Researcher: The surface in question spans a helix, neighbouring strands and an N-terminal loop of the RNA-binding protein KhpA from Desulfobacula phenolica. An antibody Fv covers it.

The target is: MAPPLIRRNEFGMKTITKKIVQVLVDEPELVCVTEICGKNISILELQVSKSDVGKVIGKQGRTANALRIILSAVSAKAKKRVVLEIID

The starting Fv is: VH: EVQLVESGGGLVQPGGSLRLSCAASGFIFSRYQMHWVRQAPGKGLEWVAYIIPYFGRAYYADSVKGRFTISADTSKNTAYLQMNSLRAEDTAVYYCARGGTGALNPGTGLDYWGQGTLVTVSS VL: DIQMTQSPSSLSASVGDRVTITCRASQSIDYDLAWYQQKPGKAPKLLIYSDFILQSGVPSRFSGSRSGTDFTLTISSLQPEDFATYYCQQNYAVPYTFGQGTKVEIK

This is the structural model for those sequences.
Amino acid sequence: MAPPLIRRNEFGMKTITKKIVQVLVDEPELVCVTEICGKNISILELQVSKSDVGKVIGKQGRTANALRIILSAVSAKAKKRVVLEIID
Amino acid sequence: EVQLVESGGGLVQPGGSLRLSCAASGFIFSRYQMHWVRQAPGKGLEWVAYIIPYFGRAYYADSVKGRFTISADTSKNTAYLQMNSLRAEDTAVYYCARGGTGALNPGTGLDYWGQGTLVTVSS
Amino acid sequence: DIQMTQSPSSLSASVGDRVTITCRASQSIDYDLAWYQQKPGKAPKLLIYSDFILQSGVPSRFSGSRSGTDFTLTISSLQPEDFATYYCQQNYAVPYTFGQGTKVEIK
């Protein structure tokens, strides 16, 4: 039996968030994204090491806002509303 | 060698409380997801809760939310499940199980399981 | 909640048979499906994670595959030690739901 084919357009919101955040932080092994199913809205809860929280938020929240904009655009394409929460 | 050992099961009346313990060894306890999964007699598996001890944030199945509290004590390498307002439908074998670290794909599954501890809720 | 619908609920097979168990998710779950084996009186044992990756120590006769939201566990040549109940689980979104199980019995 041949192995299944990997389809690149099947990345979920958790995976996208995790990949982006792992590039931003000093401790990528402590990046955790948990998706919580809601009826019409899913919540992505992002946790990083305490020393990395500032890197994810960025000066005046600019990095976190950019991440939310990207995820908003991706979630509109996927017909699923997703809200990012950064848990300190 | 990874080991998980549950304890604290027993017979309890409806409305009662019970605390389960999961003693862990053989890995960096604080970084792994710790889960509780239950199985009613003759029935399938039901996910109950998980926590990553490093972060302390907990997640629950709707059937137990508000009644059960998962917690962890990293100094003792032990996870707990505090069960309050117990009901007959909570009767099950309760397993603790280890999930992946935060860095691993969340789809790593539950790779190590304890032996289970029986909770019976009966009047 | 993401429902995991497993089929069949039971099957009878002979040693050497090819066995296929399916699991359908009620929505997309990324690459976050696991398969477990459970024998009576024992804790479940992880077989496959991330849809198709064999856990260490699991025989190569076990394999996983997917098509959209349909997932398949295949045992290429059933052995006597494979008579057990099998469960799928999604670990994409809380709550991390299991299928109802498939009991594989000796014919």

Modeller: All structures here are computed, so every effect on binding is a prediction rather than a measurement. Numbering is sequential along each chain. Binder residues carry VH or VL; the rest are the target's.

Researcher: VH Tyr54 rests on Leu30, VH Leu104's backbone bonds to Lys18, VL Gln27 grazes Cys37 and Lys80, and VL Ala93 meets Glu35. How would VH Tyr54Asn and Leu104Gln with VL Gln27Tyr and Ala93Arg change the interaction?

Modeller: They are predicted to weaken it, so the starting design remains the current lead. VL Arg93 also reaches Ile36 and Cys37, but VH Asn54 nearly leaves Leu30 and VL Val94 loses its backbone bond to Cys37. Those losses may dominate.

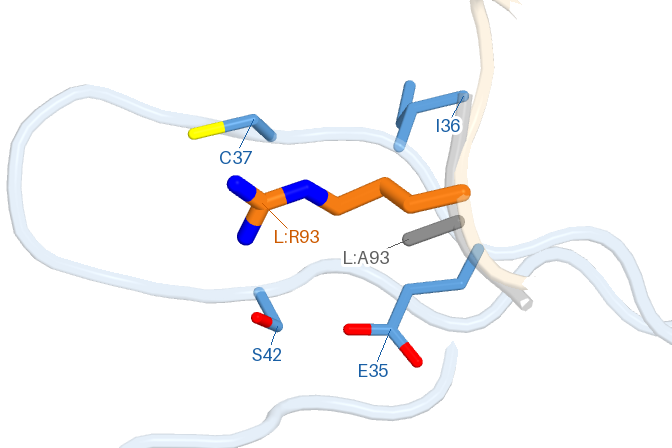
VL Ala93Arg, old side chain gray and new orange, with target Glu35, Ile36, Cys37 and Ser42 in blue. Each close-up shows one of several predicted models, with close polar atoms joined by dashes; the text follows the consensus of the predictions, so the two can differ.

Researcher: VH Pro106 brushes Lys18, and VL Asp30 hydrogen-bonds to Gly12 and Thr15. True or false: VH Pro106Asn with VL Asp30Tyr favors binding.

Modeller: True, as modelled, and both edits carry forward. VL Tyr30 lies across Glu10, Phe11 and Gly12, while VH Asn106 still only brushes Lys18. A broad ring probably suits this loop better than a small acid.

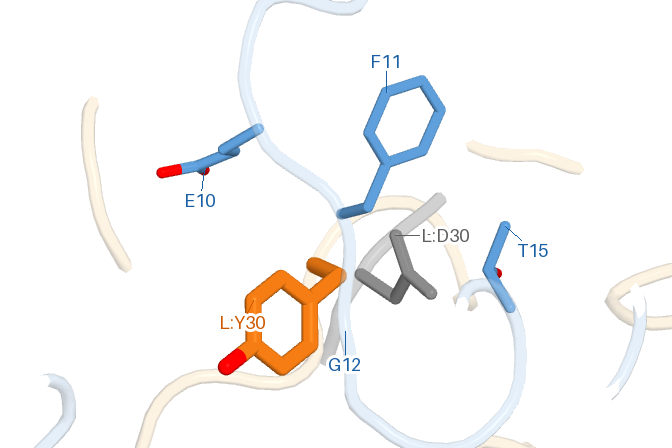
VL Asp30Tyr with target Glu10, Phe11, Gly12 and Thr15.

Researcher: VL Asp32 forms a salt bridge with Lys14, and VL Tyr92 contacts Lys14 and Glu35. Do VL Asp32Gln and Tyr92Asp make the binder stick better?

Modeller: No, predicted binding stays roughly level, and the current lead stands. VL Asp92 takes over the salt bridge, though close to the like-charged Glu35. Relocating the acid may offset what is lost.

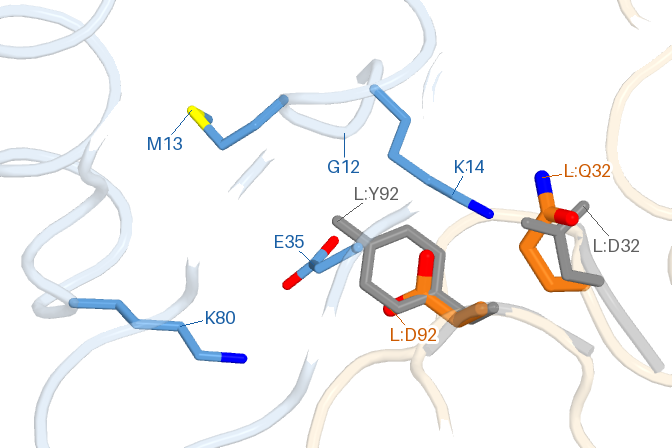
VL Tyr92Asp and Asp32Gln with target Gly12, Met13, Lys14 and Glu35.

Researcher: VL Phe52 leans on Ile6, and VL Ala93 on Glu35. What is the net effect of VL Phe52Thr and Ala93Tyr?

Modeller: A computed gain in binding, making this variant the current lead. VL Thr52 has no stable contact, but VL Tyr93 covers Glu35 and Cys37, and VL Gln27 gains a hydrogen bond to Lys80. The added ring plausibly fills space along the strand.

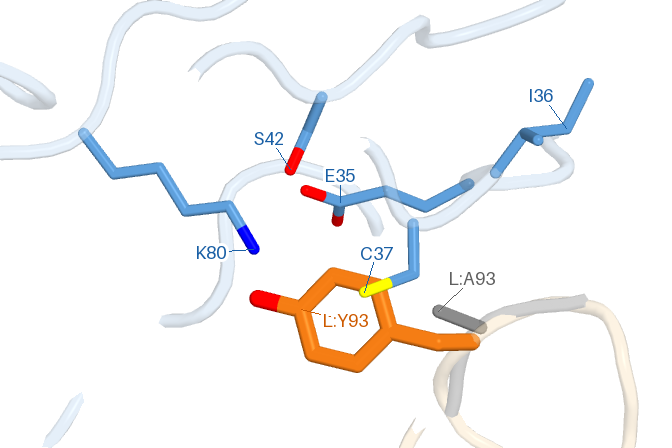
VL Ala93Tyr with target Glu35, Ile36, Cys37 and Lys80.

Researcher: VH Phe55 sits against Gln47 and Val48, while VL Tyr96 skims Lys14 and Thr34. What would VH Phe55Gly and VL Tyr96Phe do to the interaction?

Modeller: They would weaken it greatly, by prediction, and are dropped. Neither new residue holds a contact, the binder shifts, and contacts with Leu30, Lys18 and Lys80 go. Glycine removes the ring and adds flexibility, which may unseat VH.

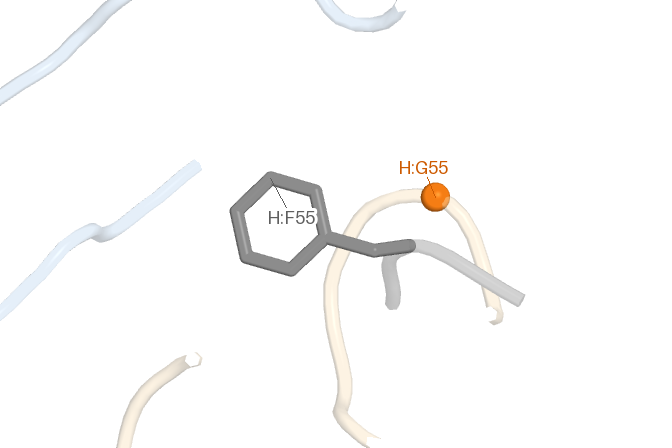
VH Phe55Gly, with the old binder laid onto the new pose.

Researcher: VH Gly102 lightly touches Lys18 and Glu29, and VL Ser50 grazes Arg8. VL Tyr30 covers Glu10 through Gly12, and VL Tyr93 covers Glu35 and Cys37. True or false: VH Gly102Ser with VL Tyr30Glu, Ser50Pro and Tyr93Ser favors binding.

Modeller: False; it is expected to disfavor binding, so nothing is kept. VH Ser102 bonds to Lys18 and Glu29, VL Glu30 to Thr15, and VL Ser93 to Cys37. These hydrogen bonds apparently cannot replace the aromatic packing, though the proline may also contribute.

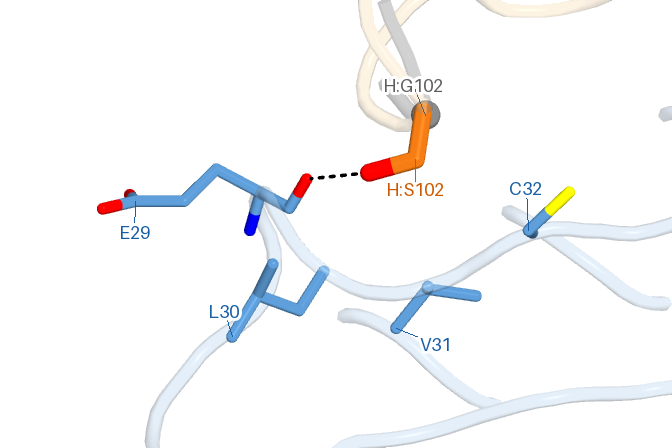
VH Gly102Ser with target Glu29, Leu30, Val31 and Cys32.

Researcher: VH Tyr59 spans Thr34, Ile36 and Glu45, and VL Tyr92 engages Gly12 through Lys14 plus Glu35. Do VH Tyr59Lys and VL Tyr92Gln tighten binding?

Modeller: No, modelled binding worsens, and both are discarded. VH Lys59 pairs with Glu45 and VL Gln92 keeps bonds to Lys14 and Glu35, but their packing disappears. Since an earlier variant tolerates losing VL Tyr92, the VH ring may matter more.

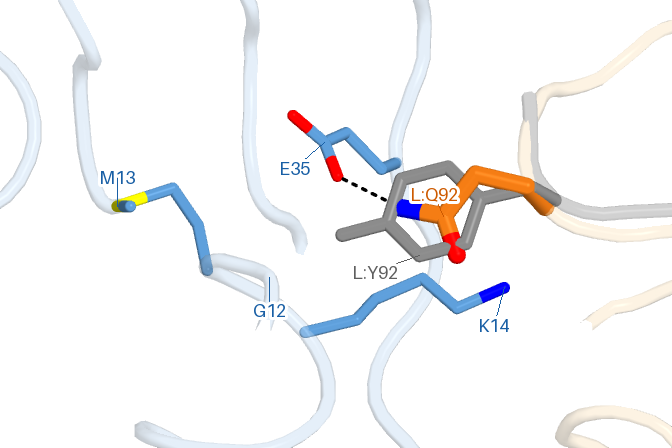
VL Tyr92Gln with target Gly12, Met13, Lys14 and Glu35.

Researcher: VH Arg31 contacts Leu30, and VL Tyr30 lies over Glu10 through Gly12. What is the net effect of VH Arg31Tyr and VL Tyr30Arg?

Modeller: A large predicted loss, leaving the current lead in place. VH Tyr31 still meets Leu30, but VL Arg30 retains only Gly12, and neighbouring VL Tyr31 releases Arg8 and Asn9. This again suggests that the loop prefers a ring at VL 30.

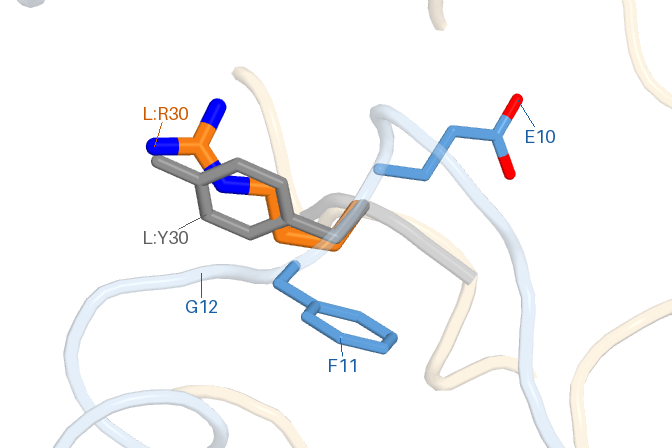
VL Tyr30Arg with target Glu10, Phe11 and Gly12.

Researcher: VL Tyr31 touches Arg8 and Asn9, and VL Asp51 forms a salt bridge with Arg8. How would VL Tyr31Asp and Asp51Leu alter the interaction?

Modeller: They likely wouldn't, according to the prediction, and neither is adopted. Both positions lose their hold on the target, so the contacts don't explain the tie.

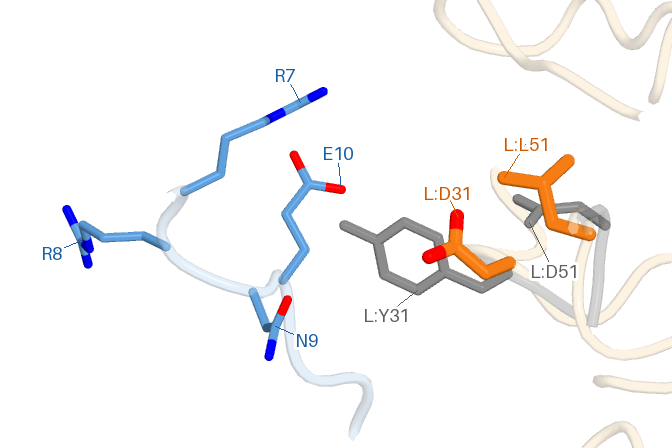
VL Tyr31Asp and Asp51Leu with target Arg7, Arg8, Asn9 and Glu10.

Researcher: VH Phe55 meets Gln47 and Val48, VL Asn91's backbone bonds to Lys14, and VH Leu110 and VL Thr52 lack stable contacts. True or false: VH Phe55Tyr and Leu110Asn with VL Thr52Asp and Asn91Asp favor binding.

Modeller: True in the prediction, and this becomes the current lead. VH Tyr55 keeps its packing, adds Cys32, and hydrogen-bonds to the backbones of Leu30, Val48 and Ser49. VL Asp52 forms salt bridges with Arg7 and Arg8. Contacts at the other edited positions are unchanged, so the hydroxyl and charge pairing are likely contributors, though neither is isolated.

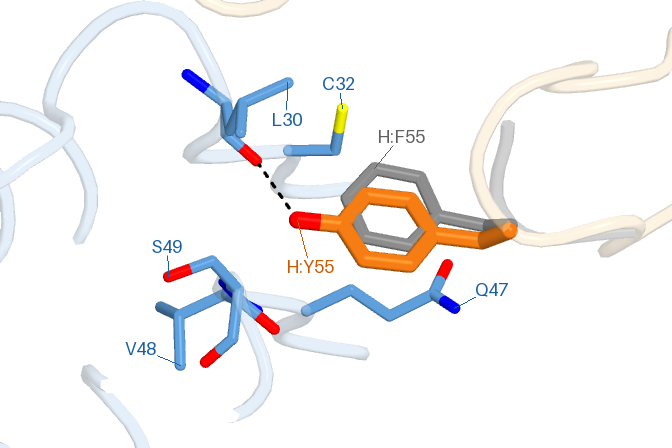
VH Phe55Tyr with target Leu30, Cys32, Gln47, Val48 and Ser49.

Researcher: VH Met34 has no lasting target contact, and VH Leu104 now just grazes Lys18. Do VH Met34Ile and Leu104Gly improve the grip?

Modeller: No, computed binding is about the same, and the current lead stays. VH Gly104 bonds to Lys18 through its backbone, suggesting that the leucine side chain adds little.

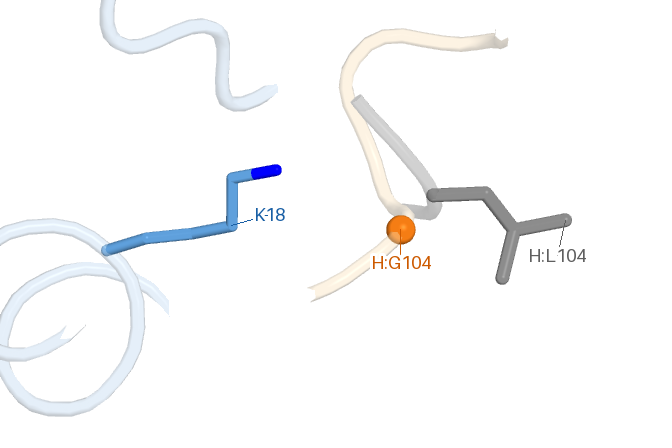
VH Leu104Gly with target Lys18.

Researcher: VL Ile53 brushes Arg8, while VL Tyr93 covers Glu35 and Cys37 and now hydrogen-bonds to Lys80. What is the net result of VL Ile53Leu and Tyr93Ile?

Modeller: A large loss in expected binding, so neither carries forward. VL Leu53 still brushes Arg8. VL Ile93 contacts Glu35 through Cys37 but loses Lys80, and VL Tyr92 loses a bond to Lys14. Hydrophobic bulk alone seems a poor substitute for tyrosine.

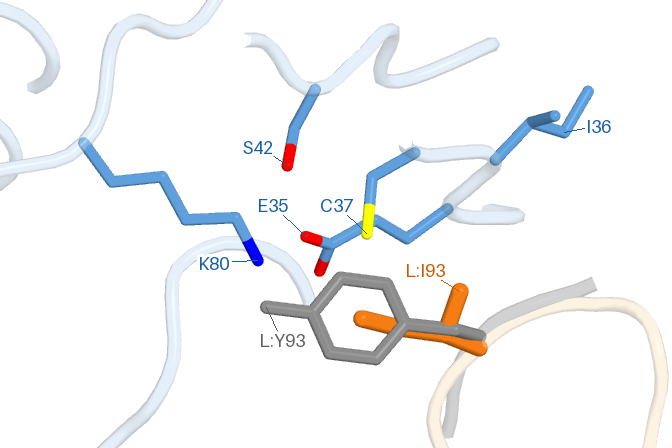
VL Tyr93Ile with target Glu35, Ile36, Cys37 and Lys80.

Researcher: VH Leu104 and VL Asp51 only skim Lys18 and Arg8, respectively. How would VH Leu104Gly with VL Asp51Asn change the interaction?

Modeller: Little change is predicted, and the current lead holds. Glycine again makes the backbone bond to Lys18, and VL Asn51 still skims Arg8. Both side chains appear peripheral.

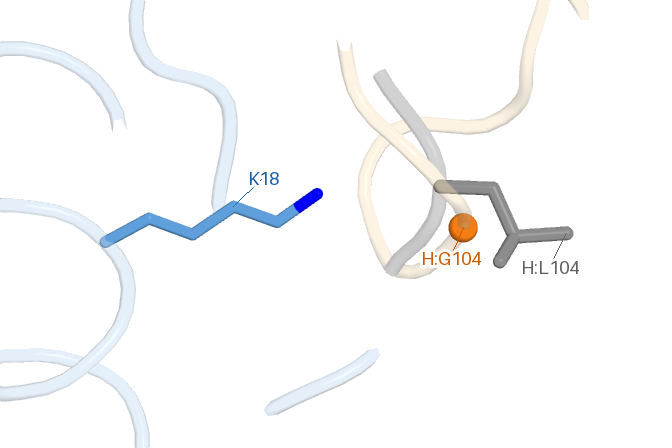
VH Leu104Gly beside target Lys18.

Researcher: VH Tyr54 rests on Leu30, VH Ala103 contacts Lys18 and Glu29, VL Tyr31 lies against Arg8 and Glu10, and VL Asp51 grazes Arg8. True or false: VH Tyr54Arg and Ala103Ser with VL Tyr31Asn and Asp51Ser favor binding.

Modeller: False; modelled binding declines, and the variant is set aside. VH Arg54 keeps Leu30, but VH Ser103 loses Glu29, both edited VL residues disengage, and VL Asp52 loses Arg7. Several small losses may add up.

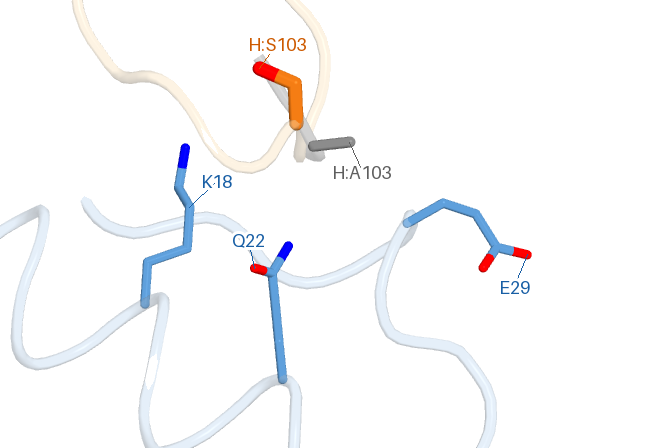
VH Ala103Ser with target Lys18, Gln22 and Glu29.

Researcher: VH Ile52 touches Cys32, and VH Tyr59 spans Thr34, Ile36 and Glu45. VL Ile53 brushes Arg8, and VL Tyr93 meets Glu35, Cys37 and Lys80. Do VH Ile52Asn and Tyr59Ser with VL Ile53Glu and Tyr93His make it stick better?

Modeller: No, predicted binding is far worse, and none is kept. The binder cannot be placed reliably, so its new contacts are unknown. Stripping packing from the strands is a possible cause.

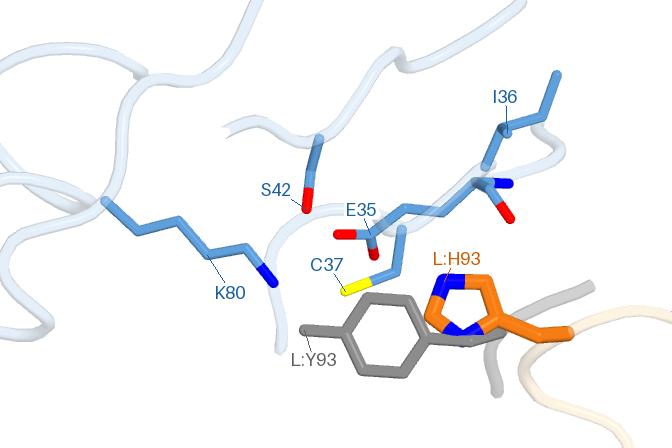
VL Tyr93His with target Glu35, Ile36, Cys37 and Lys80.

Researcher: Which design comes out best overall?

Modeller: The one carrying VH Phe55Tyr, Pro106Asn and Leu110Asn with VL Asp30Tyr, Phe52Asp, Asn91Asp and Ala93Tyr. It is predicted to bind far better than the start, with a confidently modelled interface.

Its sequence is: VH: EVQLVESGGGLVQPGGSLRLSCAASGFIFSRYQMHWVRQAPGKGLEWVAYIIPYYGRAYYADSVKGRFTISADTSKNTAYLQMNSLRAEDTAVYYCARGGTGALNNGTGNDYWGQGTLVTVSS VL: DIQMTQSPSSLSASVGDRVTITCRASQSIYYDLAWYQQKPGKAPKLLIYSDDILQSGVPSRFSGSRSGTDFTLTISSLQPEDFATYYCQQDYYVPYTFGQGTKVEIK

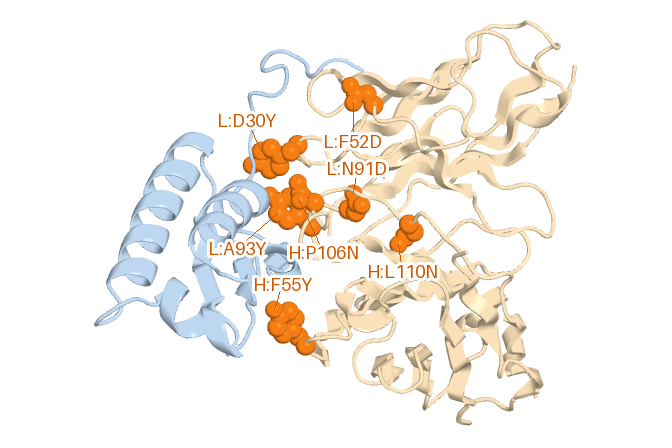
The whole final complex, target pale blue and binder pale orange, with side chains that differ from the start as orange spheres.

Researcher: What does this target want from a binder?

Modeller: The predictions favor tyrosines that lie against its surface, often adding hydrogen bonds: VL 30 on Glu10 through Gly12, VL 93 on Glu35 and Cys37, VH 55 by Gln47 and Val48, and VH 59 over Thr34, Ile36 and Glu45. They also favor an acid at VL 52 facing Arg7 and Arg8, an acid near Lys14, and intact backbone pairing from VL Val94 to Glu35 and Cys37. VH 104 and VL 51 look tolerant.

Because the edits come in groups, individual credit remains an inference. Still, the predictions argue against trading those rings for small, charged or purely aliphatic side chains, even where a new hydrogen bond or salt bridge appears.